Substitutions in a minibinder against a Sphingomonas GAF domain protein

The target is a GAF domain-containing protein from Sphingomonas. The binding site spans a helical stretch near its C-terminus and the neighboring strands and loops.

Target sequence: MDFERSLAAVSVNSDVADVLRELCDLTGMGFAAVAGMTEDRWMALQVYDRIEFGLNAGDELDIAATICNEIRETGRPIFIDSVRDAPQWRDHPVPATYGFQSYVSVPLFRMDRSVYGTMFAVDPKPHVIDTPEIRKAIGLQAARLMTCLYPDAI

Starting sequence of the 92-residue minibinder: SEDNDEIKKEFFERFDEFAENLDELDAAALRVLLKIFLKFLIKEVDEGGDEEDLEELIDFLIDFVGEFFEFDEEDLREIREFLEELVEELAD

Structure prediction before any mutation:
Amino acid sequence: MDFERSLAAVSVNSDVADVLRELCDLTGMGFAAVAGMTEDRWMALQVYDRIEFGLNAGDELDIAATICNEIRETGRPIFIDSVRDAPQWRDHPVPATYGFQSYVSVPLFRMDRSVYGTMFAVDPKPHVIDTPEIRKAIGLQAARLMTCLYPDAI
Amino acid sequence: SEDNDEIKKEFFERFDEFAENLDELDAAALRVLLKIFLKFLIKEVDEGGDEEDLEELIDFLIDFVGEFFEFDEEDLREIREFLEELVEELAD
């Protein structure tokens, strides 16, 4: 992946910005972003931050310090209503490192079906997001995001 | 292979007929998802993907749909059949 090219294209895309804002509105969560990733790198490409979470477009994180490895390996979304109430995540270091209790992440795919990155949201408070209606709404936002990315990123 | 604009037009005309029996919100959301996946299907056919490659792509698309929608097995089978018919026509 050419992270600098992806950052330049994605960070100014107003349709991506609309998707991220609407993801926050439908979930009640205060931070949403799209990130690109490879086996070794992770970069935020655009963000919507209404809680001063502090991650910005162009910021890189250590991929081992994110949940993205599981998403890259499985190709499946992750929904966490409450870290403290989820046995799989309660003792995981990443939520504590970044200070979130609710988390959703959806893989974004390239044309060759490999993972380009994720559309994700986080919040320091729990939220009820893993319901049939919210899953469907999040799927719709992920599809809109992939449509926005197709000419340049995917 | 074929003109992508004409293929897209025919695909969504058939989708709209297929979707008449779905809940309106489910049909609208699925339509958006399939807009992206049509690009994947067209690209795979244009690159000469064999039957196994196309079936794997359709499996992938059905799994993605299943993560976000409450379709029962019959609905997912019908969506799969729709995609398979489209792929056969694209391969002409």
């Amino acid at each position: 992946m050419d992270f600098e090219r992806s950052l330049a294209a994605v960070s100014v895309n107003s349709d991506v910005a609309d998707v991220l804002r609407e993801l926050c509105d439908l979930t009640g969560m205060g931070f949403a972003a799209v990130a690109g990733m490879t086996e070794d790198r992770w970069m935020a490409l655009q963000v919507y931050d209404r809680i001063e979470f502090g991650l910005n477009a162009g910021d890189e994180l250590d991929i081992a310090a994110t949940i993205c490895n599981e998403i890259r390996e499985t190709g499946r979304p992750i929904f966490i209503d409450s870290v403290r109430d989820a046995p799989q995540w309660r003792d995981h270091p990443v939520p504590a490192t970044y200070g979130f209790q609710s988390y959703v992440s959806v893989p974004l795919f390239r044309m060759d079906r490999s993972v380009y990155g994720t559309m994700f949201a986080v919040d320091p408070k729990p939220h009820v997001i893993d319901t049939p209606e919210i899953r469907k709404a999040i799927g719709l936002q992920a599809a809109r995001l992939m449509t926005c990315l197709y000419p340049d990123a995917i | 292979s074929e003109d992508n604009d004409e293929i897209k037009k025919e695909f969504f005309e058939r989708f709209d007929e297929f979707a008449e029996n779905l809940d309106e919100l489910d049909a609208a959301a699925l339509r958006v998802l399939l807009k992206i996946f049509l690009k994947f299907l067209i690209k795979e056919v244009d690159e000469g993907g064999d039957e196994e490659d196309l079936e794997e792509l359709i499996d992938f698309l059905i799994d993605f749909v299943g993560e976000f929608f409450e379709f029962d097995e019959e609905d997912l089978r019908e969506i799969r059949e729709f995609l398979e018919e489209l792929v056969e026509e694209l391969a002409d």

All structures and binding outcomes here are computed rather than measured. At the start, binder helix 2 runs past target K136, L140, A143 and Y150 to M111, while helix 3 meets R76, P77, F79, V106, F109 and R113. Among the residues discussed, those numbered 70 or below are the binder's, and those numbered 75 or above are the target's.

1. Does L33F/F69V make the starting design a weaker binder? No, it is predicted to be far stronger. Binder L33, in helix 2, only grazes target A143, whereas F33 rests against both G139 and A143. These small residues plausibly leave room for a ring to lie on the target helix. In the loop after helix 3, V69 makes less contact with target K136 than F69 does. The new ring is the likelier source of the gain, although neither substitution is tested alone. Both are carried forward.

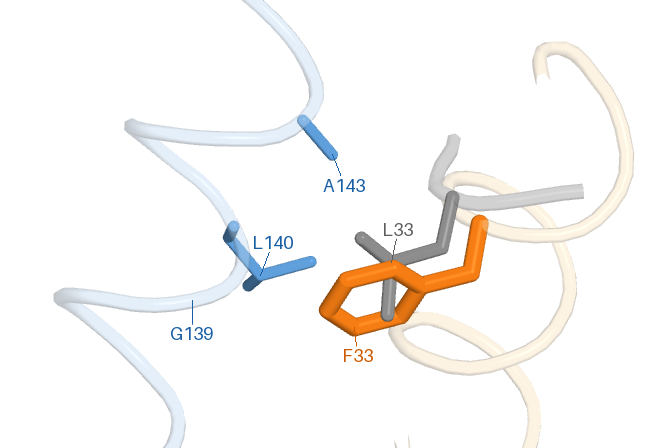
L33F beside target G139, L140 and A143, with the old side chain gray, the new one orange and the target's residues blue. Here and below, any dashes link polar atoms that lie close in one sampled model; the discussion ignores those that don't recur across predictions.

2. What happens to binding if V32L/E67D is introduced into the best design so far? Predicted binding decreases. In helix 2, L32 keeps valine's contact with target L140 and also reaches A143. In helix 3, D67 keeps glutamate's salt bridge to R76, packing against P77 and backbone hydrogen bond to R135. The contacts do not explain the decline, and the pair is dropped.

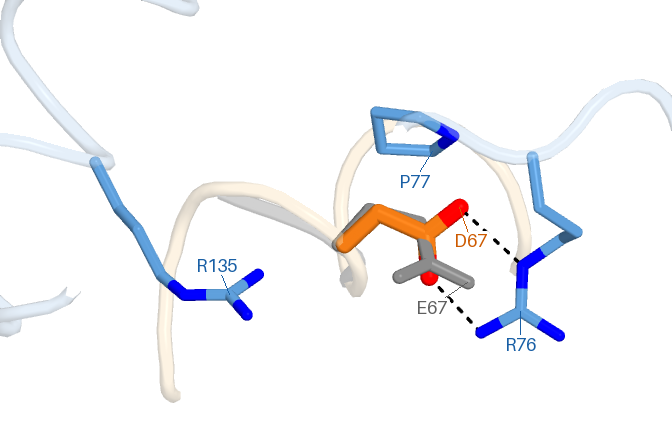
E67D with target R76, P77 and R135.

3. How would you describe the impact of F40W on binding? Positive, according to the prediction. Like phenylalanine, this helix 2 tryptophan lies against target M111 and R113, but its ring NH can also donate a hydrogen bond, and one forms with Y150. Binder I36 and K39 settle against Y150 too. The larger ring may fit this looped edge of the site more fully. W40 joins the best design so far.

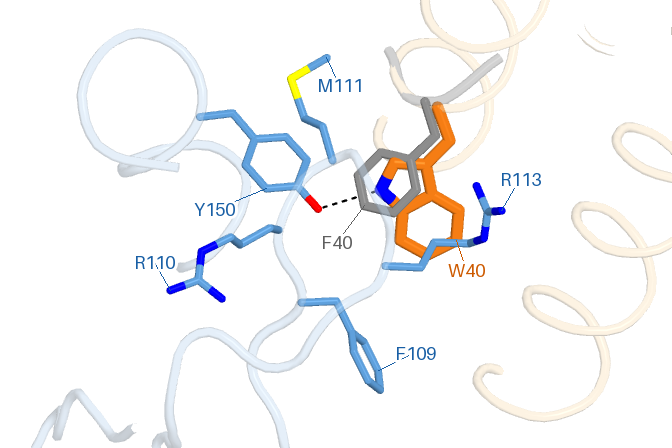
F40W among target F109, R110, M111, R113 and Y150.

4. How would binding shift if the binder took on F68P/E70N? It is expected to weaken greatly. Binder F68, at the end of helix 3, nestles among target P77, F79, V106, R135, I138 and G139, and its backbone hydrogen-bonds to that of K136. Loop residue E70 touches P132. The variant cannot be placed reliably, so its contacts are unknown. Proline would remove the aromatic ring and could distort the helix, though E70N may contribute. Neither is kept.

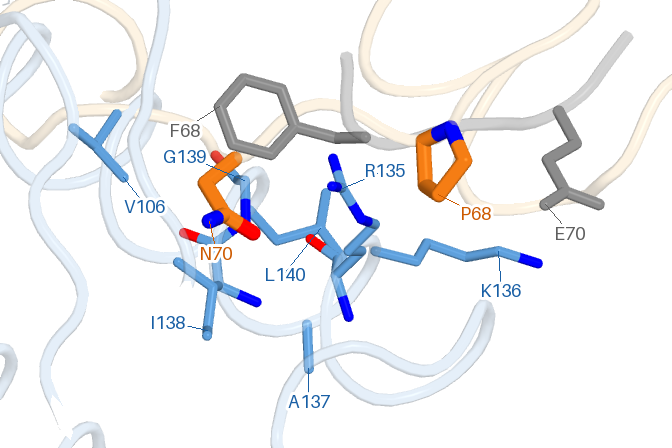
F68P/E70N laid onto the earlier design's pose, near target V106, R135, K136, I138 and G139.

5. Is binding worse or better with F68Y/E70D? Worse, as modelled. Binder Y68 keeps the backbone bond to target K136 but loses phenylalanine's contacts with F79 and I138, while D70 lets go of P132. Farther off, the W40 bond to Y150 and a salt bridge from binder E44 to R113 disappear. A hydroxyl may sit poorly in the nonpolar pocket, but its effect cannot be separated from that of E70D. The design is set aside.

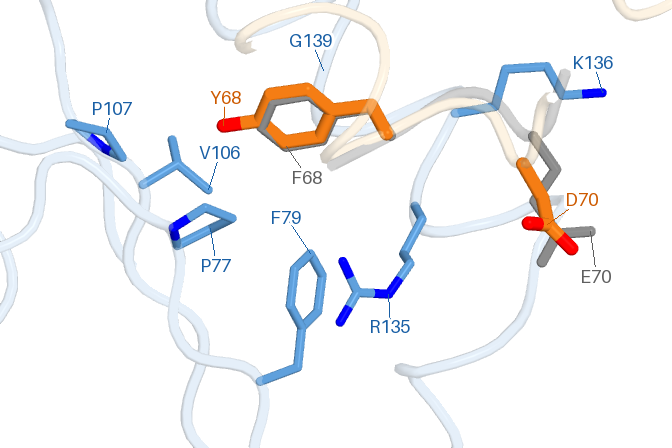
F68Y/E70D with target P77, F79, V106, R135 and K136.

6. Might F33Y/E67Y make this a weaker binder? Yes, a far weaker one by prediction. Y33 still touches target A143, but hydrogen-bonds to the G139 backbone where F33 simply packs. Y67 exchanges glutamate's salt bridge to R76 for a hydrogen bond and packing, and binder W40 loses its bond to Y150. The new hydrogen bonds may not repay the lost charge pairing and the cost of taking hydroxyls out of water. Both substitutions are discarded.

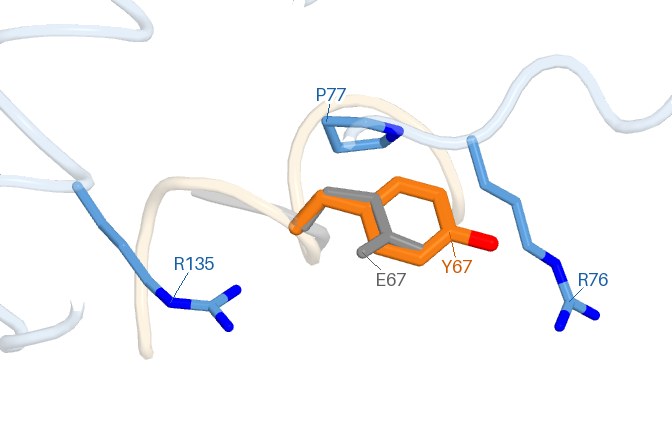
E67Y beside target R76, P77 and R135.

7. Suppose K39N/L57R is introduced: what happens to binding? Computed binding falls sharply. In helix 2, K39 lies against target Y150, whereas N39 turns to A153 and hydrogen-bonds to its backbone. Binder I36 and W40 also lose interactions with Y150. In helix 3, R57 touches target R113 as leucine does, but brings a like charge close to it. Repulsion and a looser hold on Y150 are both plausible causes. The pair is not retained.

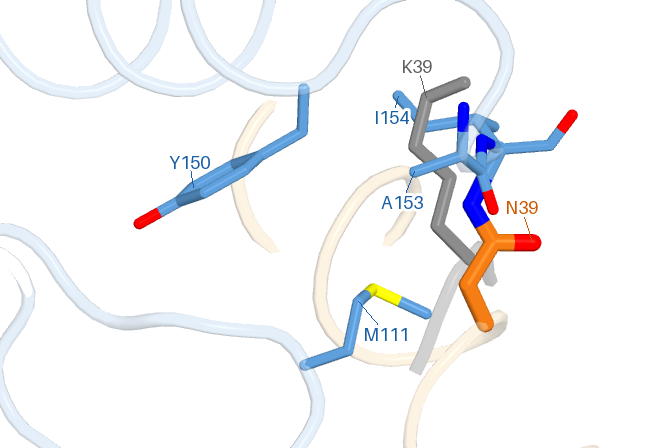
K39N near target M111, Y150, A153 and I154.

8. What is the impact of I36D/F64D on binding? Strongly negative, the prediction says. Binder I36 in helix 2 contacts target A143, M146 and Y150, and F64 in helix 3 contacts V106, F109 and M146. With aspartates there, no dependable bound arrangement emerges. Short, charged side chains probably cannot cover this hydrophobic patch and are costly to bury. I36 and F64 stay.

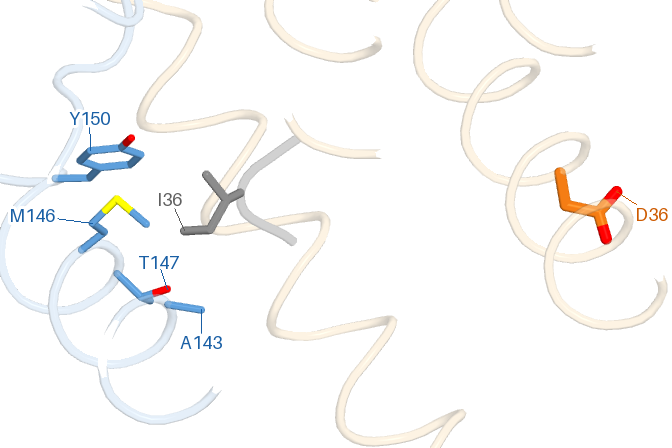
I36D laid onto the earlier design's pose, with target A143, M146, T147 and Y150.

9. How would binding shift with E67L? It is predicted to weaken. Leucine preserves the packing against target R76 and P77 and the backbone bond to R135, but cannot form the salt bridge with R76. Contacts around binder W40 also rearrange. This lone substitution suggests that glutamate's charge adds something beyond packing, and E67 remains.

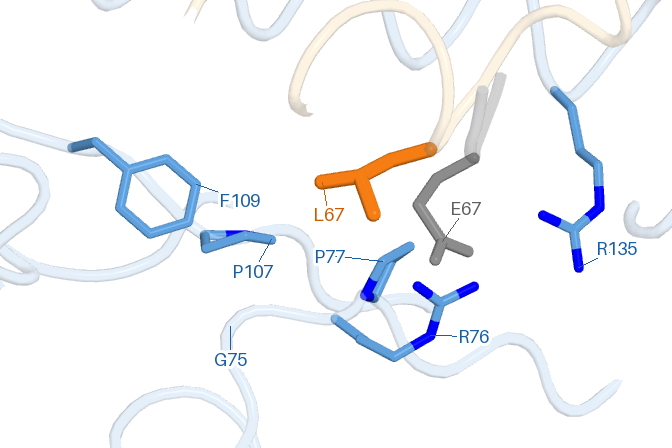
E67L with target R76, P77, F109 and R135.

10. Is binding worse or better with L57W/E67D? It is computed to be worse. Despite its size, binder W57 only brushes target R113, against which L57 packs. W40 also leaves R113, although binder E56 gains a salt bridge to it. D67 again keeps glutamate's contacts. Both designs containing E67D decline, so the shorter side chain may pair less well with R76, but neither isolates it. The best design so far is unchanged.

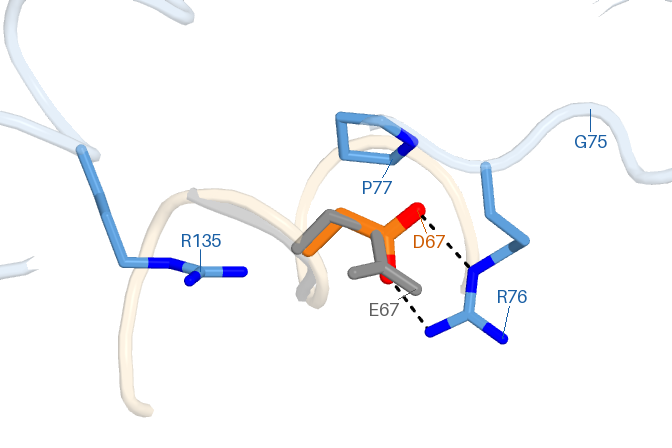
E67D near target G75, R76, P77 and R135.

11. Would F64V/F68N make the binder weaker? Yes, it is expected to be much weaker. The binder's F64 and F68 rings cover adjoining surfaces, from target F109 and M146 across V106 to F79. Valine is much smaller, asparagine is small and polar, and the variant has no trustworthy position on the target. Lost hydrophobic coverage is the likely cause, with each substitution's share unknown. Both phenylalanines stay.

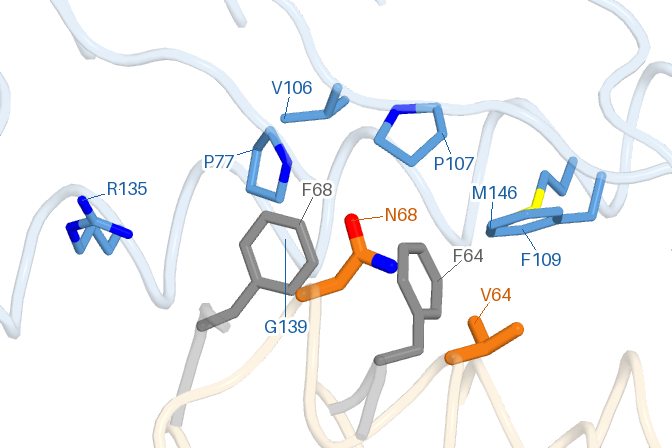
F64V/F68N with target P77, V106, F109, G139 and M146.

12. What happens to binding on introducing I36E/F68Y? Predicted binding drops steeply. Binder I36 normally lies on target A143, M146 and Y150, and F68 fills the pocket by F79, but this variant's placement is too uncertain to assign contacts. Since Y68 still docks in design 5, a charge at position 36 is the more suspect change, consistent with design 8. Neither substitution is adopted.

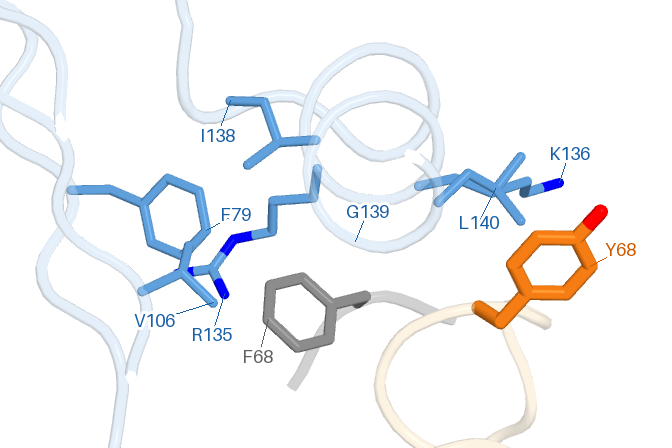
F68Y laid onto the earlier design's pose, among target F79, V106, R135, I138 and G139.

13. How would you describe the effect of F60Y on binding? Very negative, as computed. Binder F60, in helix 3, rests on target F109 and R113. Y60 keeps F109, leaves R113 and hydrogen-bonds to the backbone of G75. Helix 2 contacts change as well, with A29 leaving K136, K43 leaving M111 and W40 bonding to the R110 backbone instead of Y150. The hydroxyl alone is responsible, perhaps because this position favors a wholly nonpolar ring. F60 is retained.

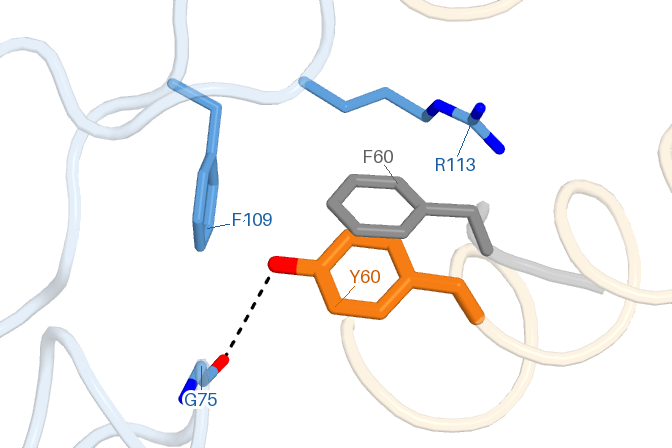
F60Y with target G75, F109 and R113.

14. How would binding shift if the binder took on L25A/V32A? It is expected to strengthen. Both positions are in helix 2. Residue 25 skims target K136 before and after, while A32 trades valine's packing on L140 for light contact with L140, A143 and T147. Binder W40 gains F109, R110 and M146 but loses R113 and its hydrogen bond to Y150, and E44 loses its salt bridge. Smaller side chains may let the helix settle differently, though neither can be credited alone. Both are carried forward.

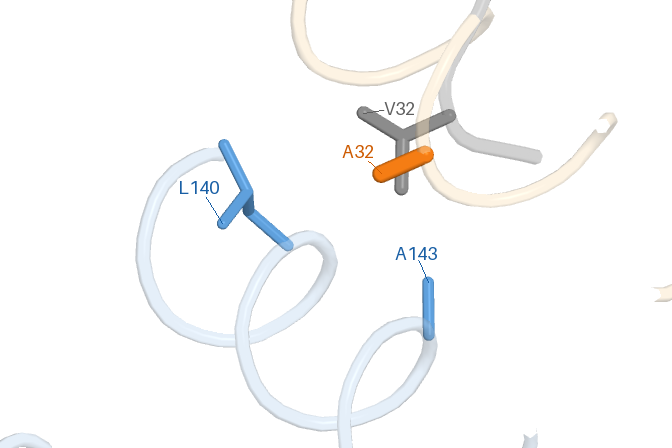
V32A beside target L140 and A143.

15. Is binding worse or better with D5E/F60Y? Far worse, by prediction. Binder position 5, in helix 1, has no lasting target contact with either side chain. Y60 keeps phenylalanine's contacts with target F109 and R113, but I36 loses Y150, W40 loses M146 and E56 loses its salt bridge to R113. The local contacts explain little, though design 13 points to the tyrosine. The pair is rejected.

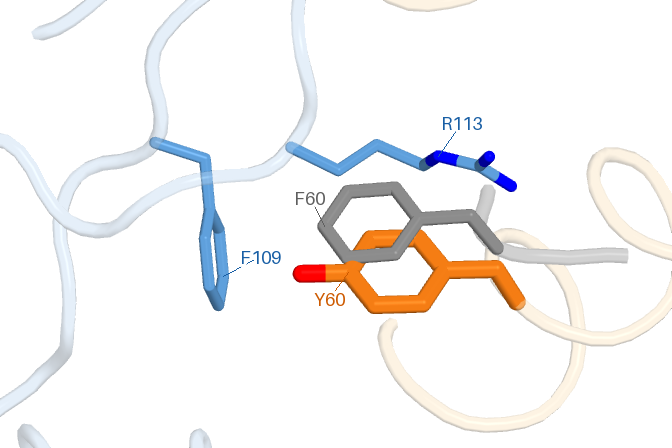
F60Y against target F109 and R113.

The best design overall is design 14, which carries L25A/V32A/L33F/F40W/F69V and is predicted to bind far better than the start, with a confidently modelled interface.

Final sequence: SEDNDEIKKEFFERFDEFAENLDEADAAALRAFLKIFLKWLIKEVDEGGDEEDLEELIDFLIDFVGEFVEFDEEDLREIREFLEELVEELAD

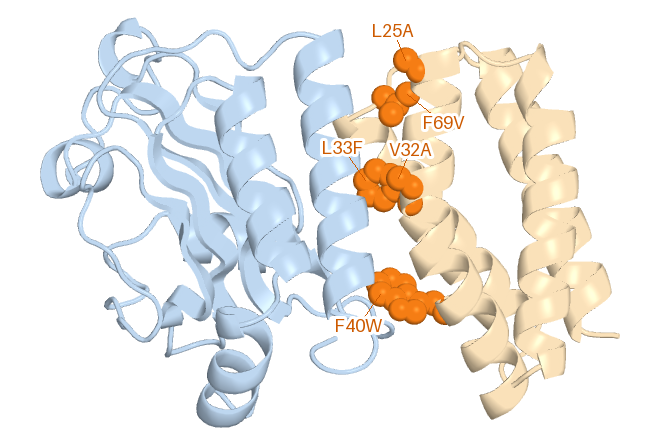
The final complex, with the target pale blue, the binder pale orange and side chains that differ from the start as orange spheres.

For this target, the predictions favor a hydrophobic center with acidic residues at its rim. On binder helix 3, phenylalanines at 60, 64 and 68 cover target F109, M146, V106 and the pocket by F79. On helix 2, they favor nonpolar I36 and tryptophan at 40 near target Y150 and M111, where the tryptophan's hydrogen bond appears dispensable. Phenylalanine at 33 and alanines at 25 and 32 also do well, though only tested in paired substitutions. At the rim, glutamate at 67 pairs with target R76, while binder D26 and E56 pair with K136 and R113. The predictions argue against tyrosine at 60 and, less directly, against tyrosine at 33 or 68, acids at 36 or 64, loss of the rings at 64 and 68, and a positive charge beside target R113.